Designing a minibinder for a bacterial HU protein

The surface this binder covered on its target, a bacterial HU family DNA-binding protein, ran across two helices, the turn between them, and a nearby strand and loop. It offered hydrophobic side chains, stretches of exposed backbone and a few acidic residues.

Target sequence: MNKGELVEQVSNWTGLTKKASREAVEAIASVITDTLATGEKVTLVGFGTFKVMQRKARTGRNPQTGQSIQIPAKKVPRFRPGKDLKDRV

The starting design, an 89-residue minibinder: PSKKKIALAALGLFLLAQRGGPKIGKIYGNMFLDTMDKMGLPDKEVTRLVDESYEVMEEIKKNDTPERREKMKKLNRKMVERVEKLVNQ

In silico complex, binder last:
Amino acid sequence: MNKGELVEQVSNWTGLTKKASREAVEAIASVITDTLATGEKVTLVGFGTFKVMQRKARTGRNPQTGQSIQIPAKKVPRFRPGKDLKDRV
Amino acid sequence: PSKKKIALAALGLFLLAQRGGPKIGKIYGNMFLDTMDKMGLPDKEVTRLVDESYEVMEEIKKNDTPERREKMKKLNRKMVERVEKLVNQ
Repeated sequence: MNKGELVEQVSNWTGLTKKASREAVEAIASVITDTLATGEKVTLVGFGTFKVMQRKARTGRNPQTGQSIQIPAKKVPRFRPGKDLKDRV
Repeated sequence: PSKKKIALAALGLFLLAQRGGPKIGKIYGNMFLDTMDKMGLPDKEVTRLVDESYEVMEEIKKNDTPERREKMKKLNRKMVERVEKLVNQ
């Protein structure tokens, strides 16, 4: 299911126009993105939680030179499924 | 994120949560109303439409008819129209 197909399903379920449904879908994605960018999490009751996690800094190797390099700590977005979602898959 | 994006995201989540029944729908409806209040956009008409949608969700749970579904869709369209006016003033 791509975004256009999702927008059509939202329109059918809610009775909104396709335009309003697209705006709602895009707003949901945008607000989640912007919220995670501040370091806050987003919890959707009955679904799961979007949050930022940090991978630890470590030492790696440049594969072309063999020299030791520092791989810095990195923040990564993650989705943690809730119970209801886990039980249905 | 802009007030418009936040309002449309919270409203969109509420409208989708209506399919999960009155319990989940009321959680997201209250979250939507709280979101509007925190943005400085409380509105008696939006509150009335949300309260009416809670009643319609209970009616649909008792007897899921095309007439009750259409009543919900009309409420949803009214909520979008009102919220768009509020966020664009």

The binder's first helix lay along the target's helices, its second met target L44 and V45, and its fourth covered the turn at target T14, G15 and L16. Each mutant was made from the running best and compared with it. All structures and effects on binding were computed, and none was measured.

1. N76L and R77S changed two residues in the binder's fourth helix. N76 had hydrogen-bonded to the backbone of target T14, while R77 had bonded to the backbone of target G15 and rested against it. The prediction for the pair: a worse binder. The mutant could not be placed reliably on the target and was dropped. Lost backbone bonds were a plausible cause, since a leucine side chain cannot make them and serine has little reach.

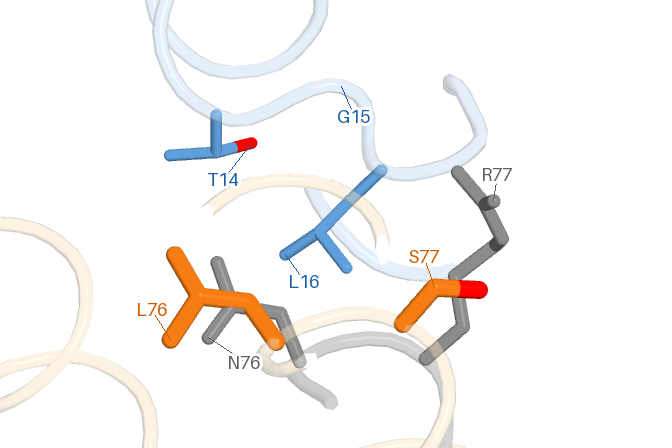
N76L and R77S beside target T14, G15 and L16, with old side chains in gray, new ones in orange and target residues in blue. In every panel, a dashed line is a polar contact in that particular model; the description keeps to bonds found in a majority of the models.

2. R19L replaced a first-helix arginine that lay against target W13, and G21M replaced a loop glycine with no lasting contact. With both introduced, predicted affinity rose, and this became the running best. Binder L19 stayed on W13, while M21 just brushed target G46 and D84. Leucine may have suited the tryptophan ring, or methionine may have added useful surface, but their effects were not separated.

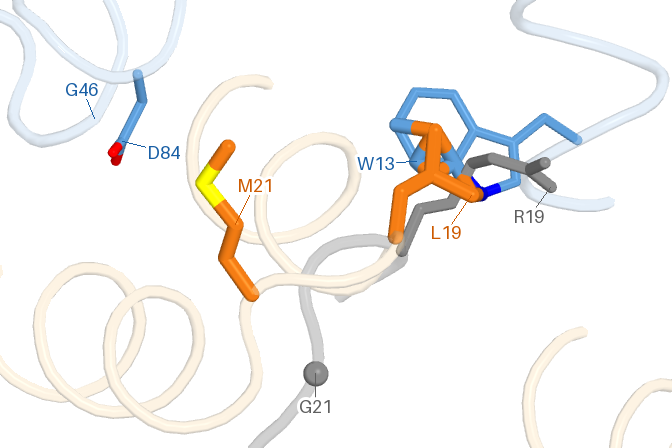
R19L and G21M with target W13, G46 and D84.

3. L13Y altered a first-helix leucine nestled against target I28 and L44. Here the mutation lowered predicted binding sharply, and the leucine stayed. No dependable bound structure emerged. The likely problem was that this hydrophobic spot had little room for a rigid ring tipped with a polar hydroxyl.

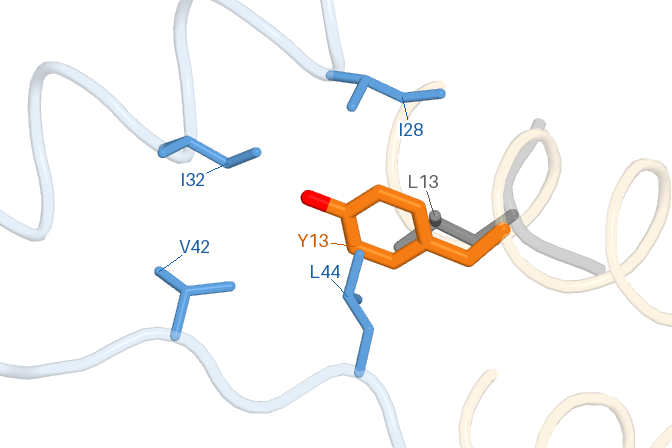
L13Y among target I28, I32, V42 and L44.

4. I24Y changed a binder loop residue that only grazed target V45, G46 and D84. When it was introduced, what we saw was much tighter predicted binding, and the mutation was carried forward. The tyrosine settled against those same residues and hydrogen-bonded to D84. Its longer side chain apparently closed a gap, providing both a flat packing surface and a partner for the carboxylate.

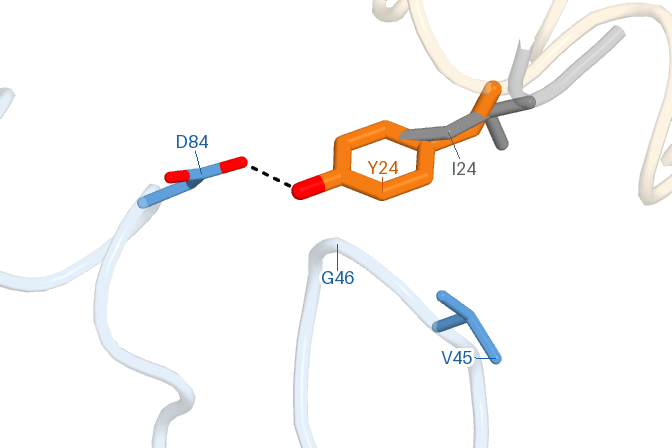
I24Y with target V45, G46 and D84.

5. L19F and Y24L came next. Binder L19 had been touching target W13 and T14, and Y24 had covered target V45, G46 and D84. The computed result: essentially no change in binding, so the running best stood. F19 kept W13, and binder L16 also picked it up, but L24 made only glancing contact and lacked the hydrogen bond. Better packing around the tryptophan may have offset that loss.

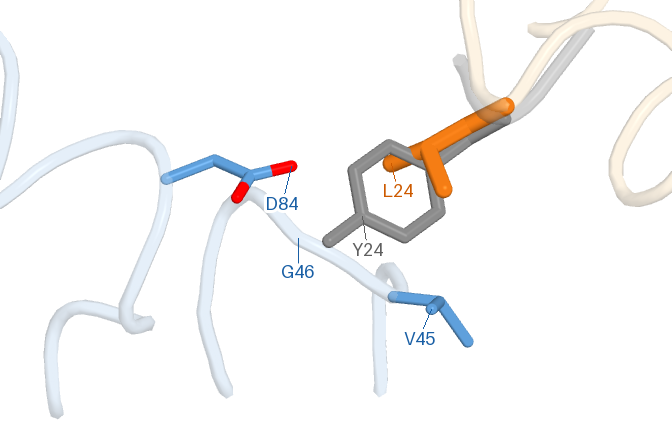
Y24L with target V45, G46 and D84.

6. M21G and Y24T both fell in the binder loop, where M21 by now rested on target G46 and F47, and Y24 on V45, G46 and D84. With these introduced, modelled affinity fell steeply, and neither was kept. The binding position became uncertain. Shrinking both side chains probably removed most of the loop's grip, and glycine may also have made it floppier.

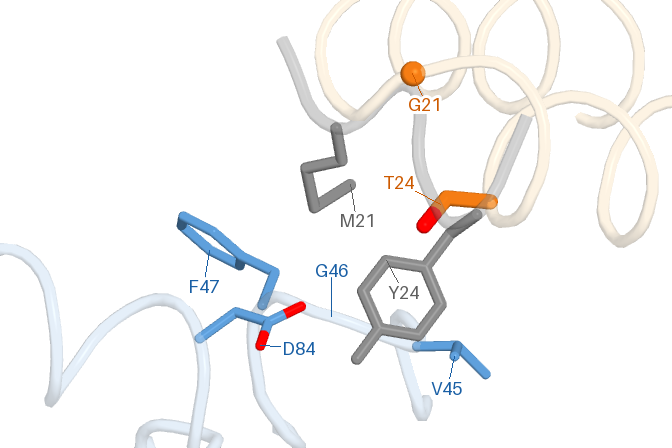
Y24T and M21G with target V45, G46, F47 and D84.

7. M21V shortened the methionine on target G46 and F47. K73E reversed the charge of a fourth-helix lysine that lay across target T14 and G15 and bonded to the backbone of N12. Here the mutations greatly lowered predicted binding and were discarded. V21 reached only G46, and E73 had no stable contact. The binder shifted, losing contacts with target V31 and L44 and bringing its K4 near the like-charged target K19. Either mutation could have loosened the fit.

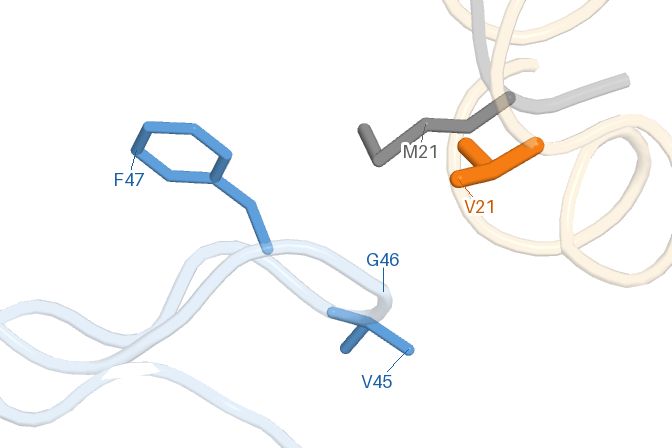
M21V with target V45, G46 and F47.

8. P1M changed the binder's first residue, which scarcely reached target D34, and V80Y changed a fourth-helix valine on target L16. What followed was tighter predicted binding and a new running best. M1 lay against target V31 and D34, while Y80 kept target L16, extended to A20 and hydrogen-bonded to E23. Both enlarged the covered surface, so either or both could have supplied the gain.

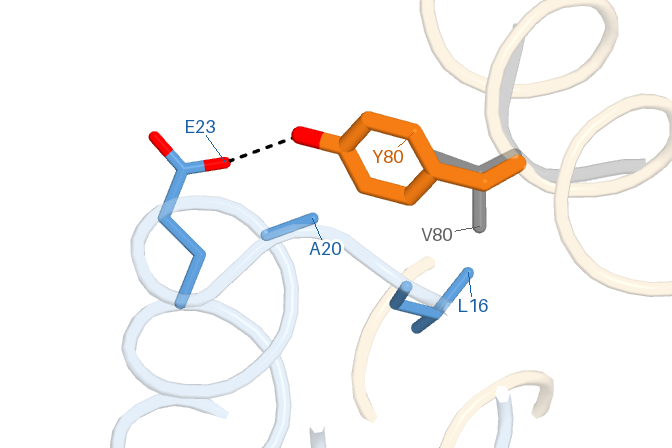
V80Y with target L16, A20 and E23.

9. L15F enlarged a first-helix leucine that touched target L16. Y28L replaced a second-helix tyrosine that sat on target L44 and V45 and bonded to the V45 backbone. The prediction: a much worse binder, which was set aside. Without a trustworthy bound structure the cause remained open. Leucine could not supply the tyrosine's hydrogen bond, and phenylalanine may have crowded the target's turn.

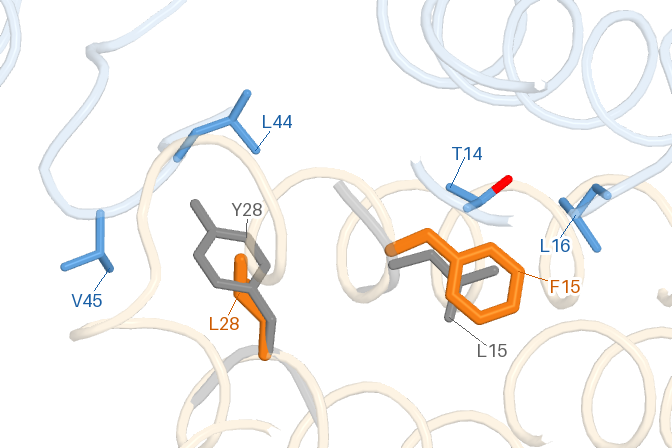
L15F and Y28L with target T14, L16, L44 and V45.

10. Y24N removed the ring lying on target V45, G46 and D84, and R77K replaced the arginine that touched target G15 and L16 and bonded to the G15 backbone. With the pair introduced, predicted affinity fell, leaving the running best in place. N24 only skimmed its site, and K77 kept just the packing on G15. Binder I27 gained contact with V45, but that was apparently too little to repay the losses.

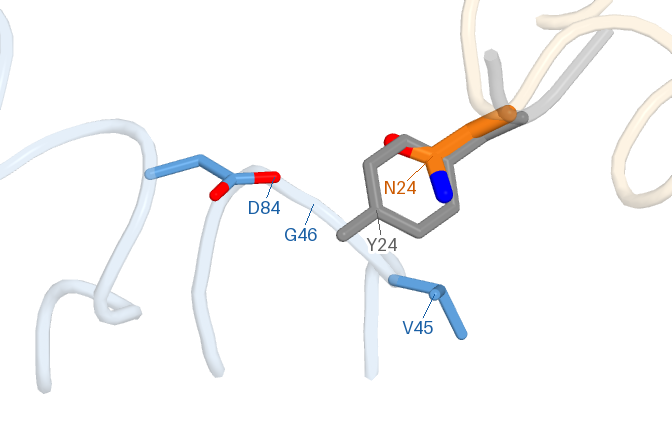
Y24N with target V45, G46 and D84.

11. L19R and Y24I restored two starting residues, replacing the leucine on target W13 and the tyrosine on target V45, G46 and D84. Here the mutations kept predicted binding about steady and were not adopted. R19 still lay on W13, but I24 hardly reached V45. Binder M21 lost target G46, and binder K23 lost a salt bridge to D84. Given the tyrosine's earlier benefit, the contacts did not explain this tolerance, though M1 and Y80 may have made the loop less critical.

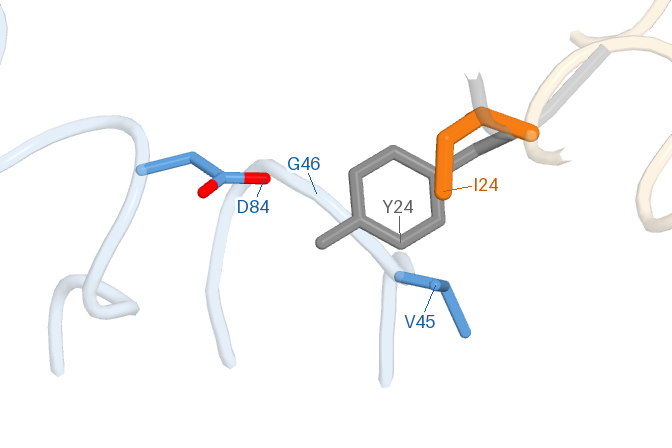
Y24I with target V45, G46 and D84.

12. Y24A cut the same tyrosine back to a methyl group, while L41G changed a binder loop residue with no regular target contact. When these were introduced, what we saw was looser predicted binding, and both were dropped. A24 made only faint contact with target V45, and the salt bridge from binder K23 to target D84 disappeared again. Alanine was probably too small to cover the site, although glycine at 41 could also have unsettled the binder's fold.

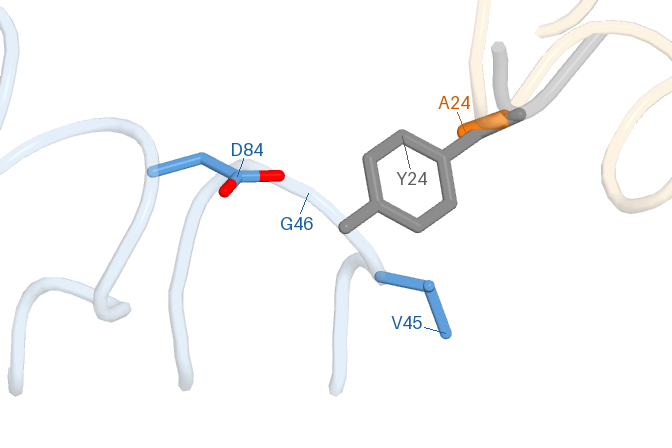
Y24A with target V45, G46 and D84.

13. A9R replaced a first-helix alanine tucked against target A27, I28 and V31. The modelled outcome: a far worse binder, so the alanine remained. No convincing arrangement of the complex was found. Alanine lets helices approach closely, and a long, charged arginine presumably found neither space nor a polar partner in this hydrophobic patch.

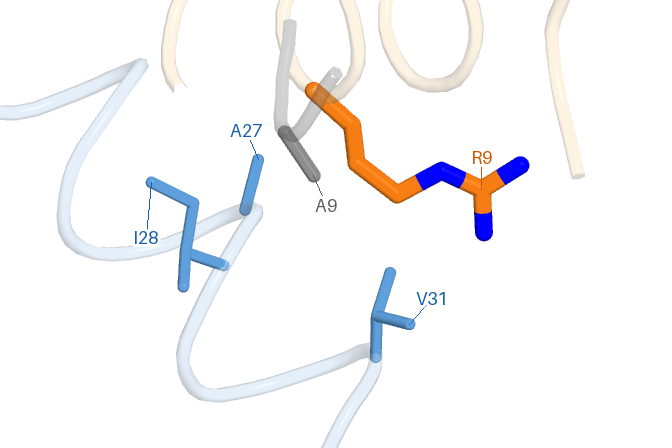
A9R with target A27, I28 and V31.

14. L19K changed the leucine on target W13, and R77K again changed the arginine on target G15 and L16. With both lysines introduced, predicted affinity held roughly steady, and the running best was unchanged. Binder K19 lay on W13, probably through its hydrocarbon stem. K77 kept touching G15 but lost the backbone bond and target L16. This tolerance suggested that Y24N had been the more costly mutation in mutant 10.

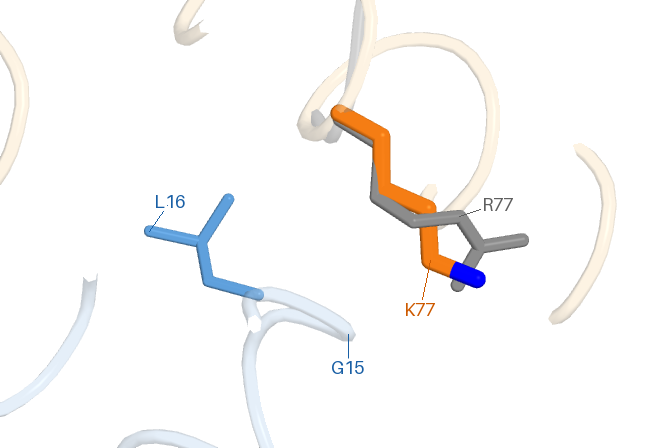
R77K with target G15 and L16.

15. L13Q put a polar side chain in place of the leucine on target I28 and L44. K73M removed the amine that bonded to the backbone of target N12. Here the mutations lowered predicted binding and were not kept. Q13 retained I28 but lost L44, while M73 still lay across target T14 and G15 without the hydrogen bond. An amide in a greasy site, the missing bond, or both could have been responsible.

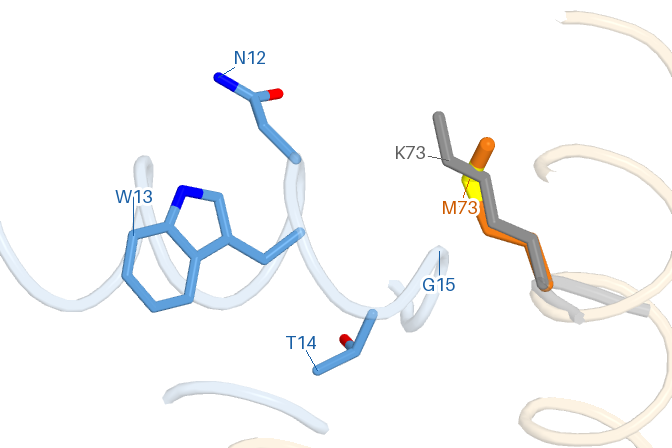
K73M with target N12, W13, T14 and G15.

16. K4R and K5R exchanged neighbouring first-helix lysines for arginines. K4 had no consistent partner, whereas K5 touched and hydrogen-bonded to target S30. What we saw was broadly steady predicted binding, so the lysines stayed. R4 formed a salt bridge with target E23, and R5 added target A27 while keeping S30. The extra contacts brought no clear benefit, perhaps because water competes well for exposed charges.

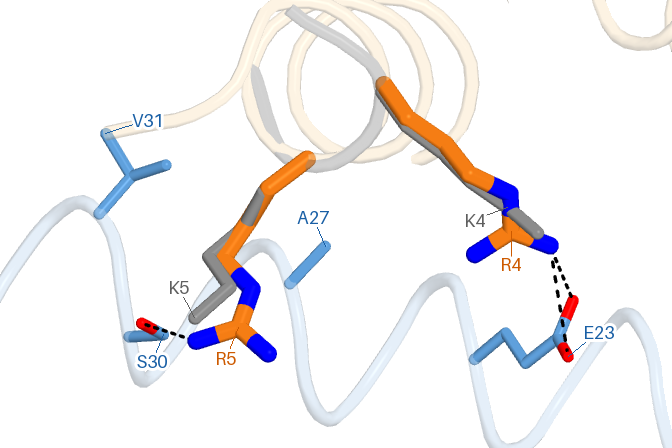
K5R and K4R with target E23, A27, S30 and V31.

17. L15A trimmed the leucine on target L16, and Y28F removed the hydroxyl from the tyrosine bonded to the backbone of target V45. The prediction: a much worse binder, which was rejected. F28 still rested on target L44 and V45 but made no hydrogen bond. A15 touched target T14 instead of L16, binder Y80 also lost target L16, and binder L19 lost target W13. Both the missing bond and the disturbed packing around the turn may have contributed.

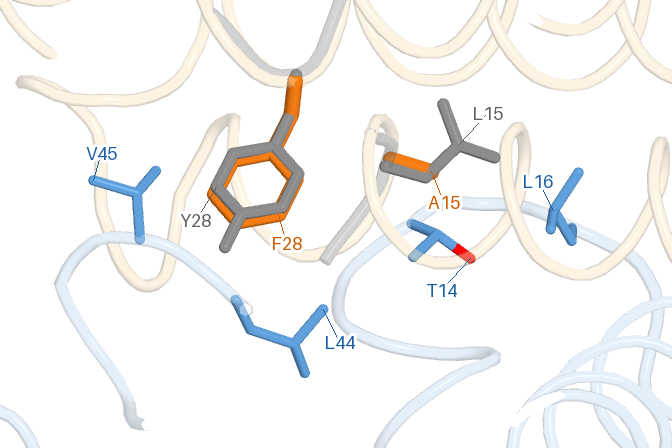
Y28F and L15A with target T14, L16, L44 and V45.

The best design overall was mutant 8, which carried P1M, R19L, G21M, I24Y and V80Y. It was predicted to bind far better than the starting design, with a confidently modelled interface.

Final sequence: MSKKKIALAALGLFLLAQLGMPKYGKIYGNMFLDTMDKMGLPDKEVTRLVDESYEVMEEIKKNDTPERREKMKKLNRKMYERVEKLVNQ

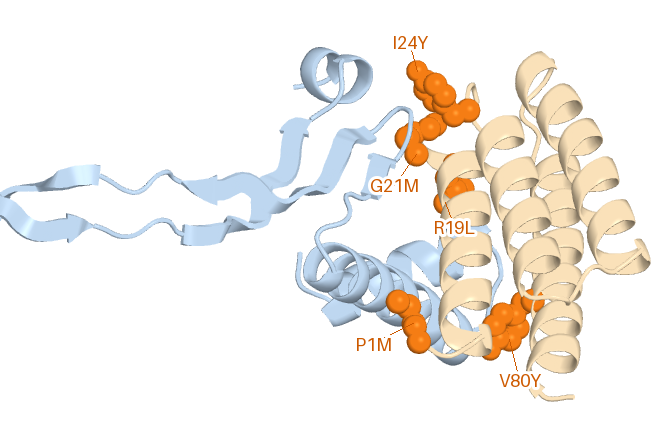
The whole final complex, with the target in pale blue, the binder in pale orange and side chains that differ from the start as orange spheres.

Against this target, the predictions favored a closely fitted hydrophobic centre: a small alanine at binder position 9 against target A27, I28 and V31, and a leucine at 13 against target I28 and L44. They also favored keeping binder L15 on target L16, and binder Y28, K73 and N76 hydrogen-bonded to the target's backbone, although these four were only changed in double mutants.

Around that centre, the predictions favored side chains with reach. Tyrosine at binder position 24, covering target V45 and G46 and bonding to D84, gave the clearest single gain, though leucine and isoleucine were tolerated there in certain combinations. Methionines at binder positions 1 and 21 and tyrosine at 80 each arrived as part of a favorable pair. Position 19 was permissive, with leucine, phenylalanine, arginine and lysine all able to lie on target W13.

The changes to avoid, by these predictions, were bulky or polar replacements at binder positions 9 and 13, and combinations that put small side chains at 15, 21 or 24, removed the hydroxyl at 28 or replaced the lysine at 73.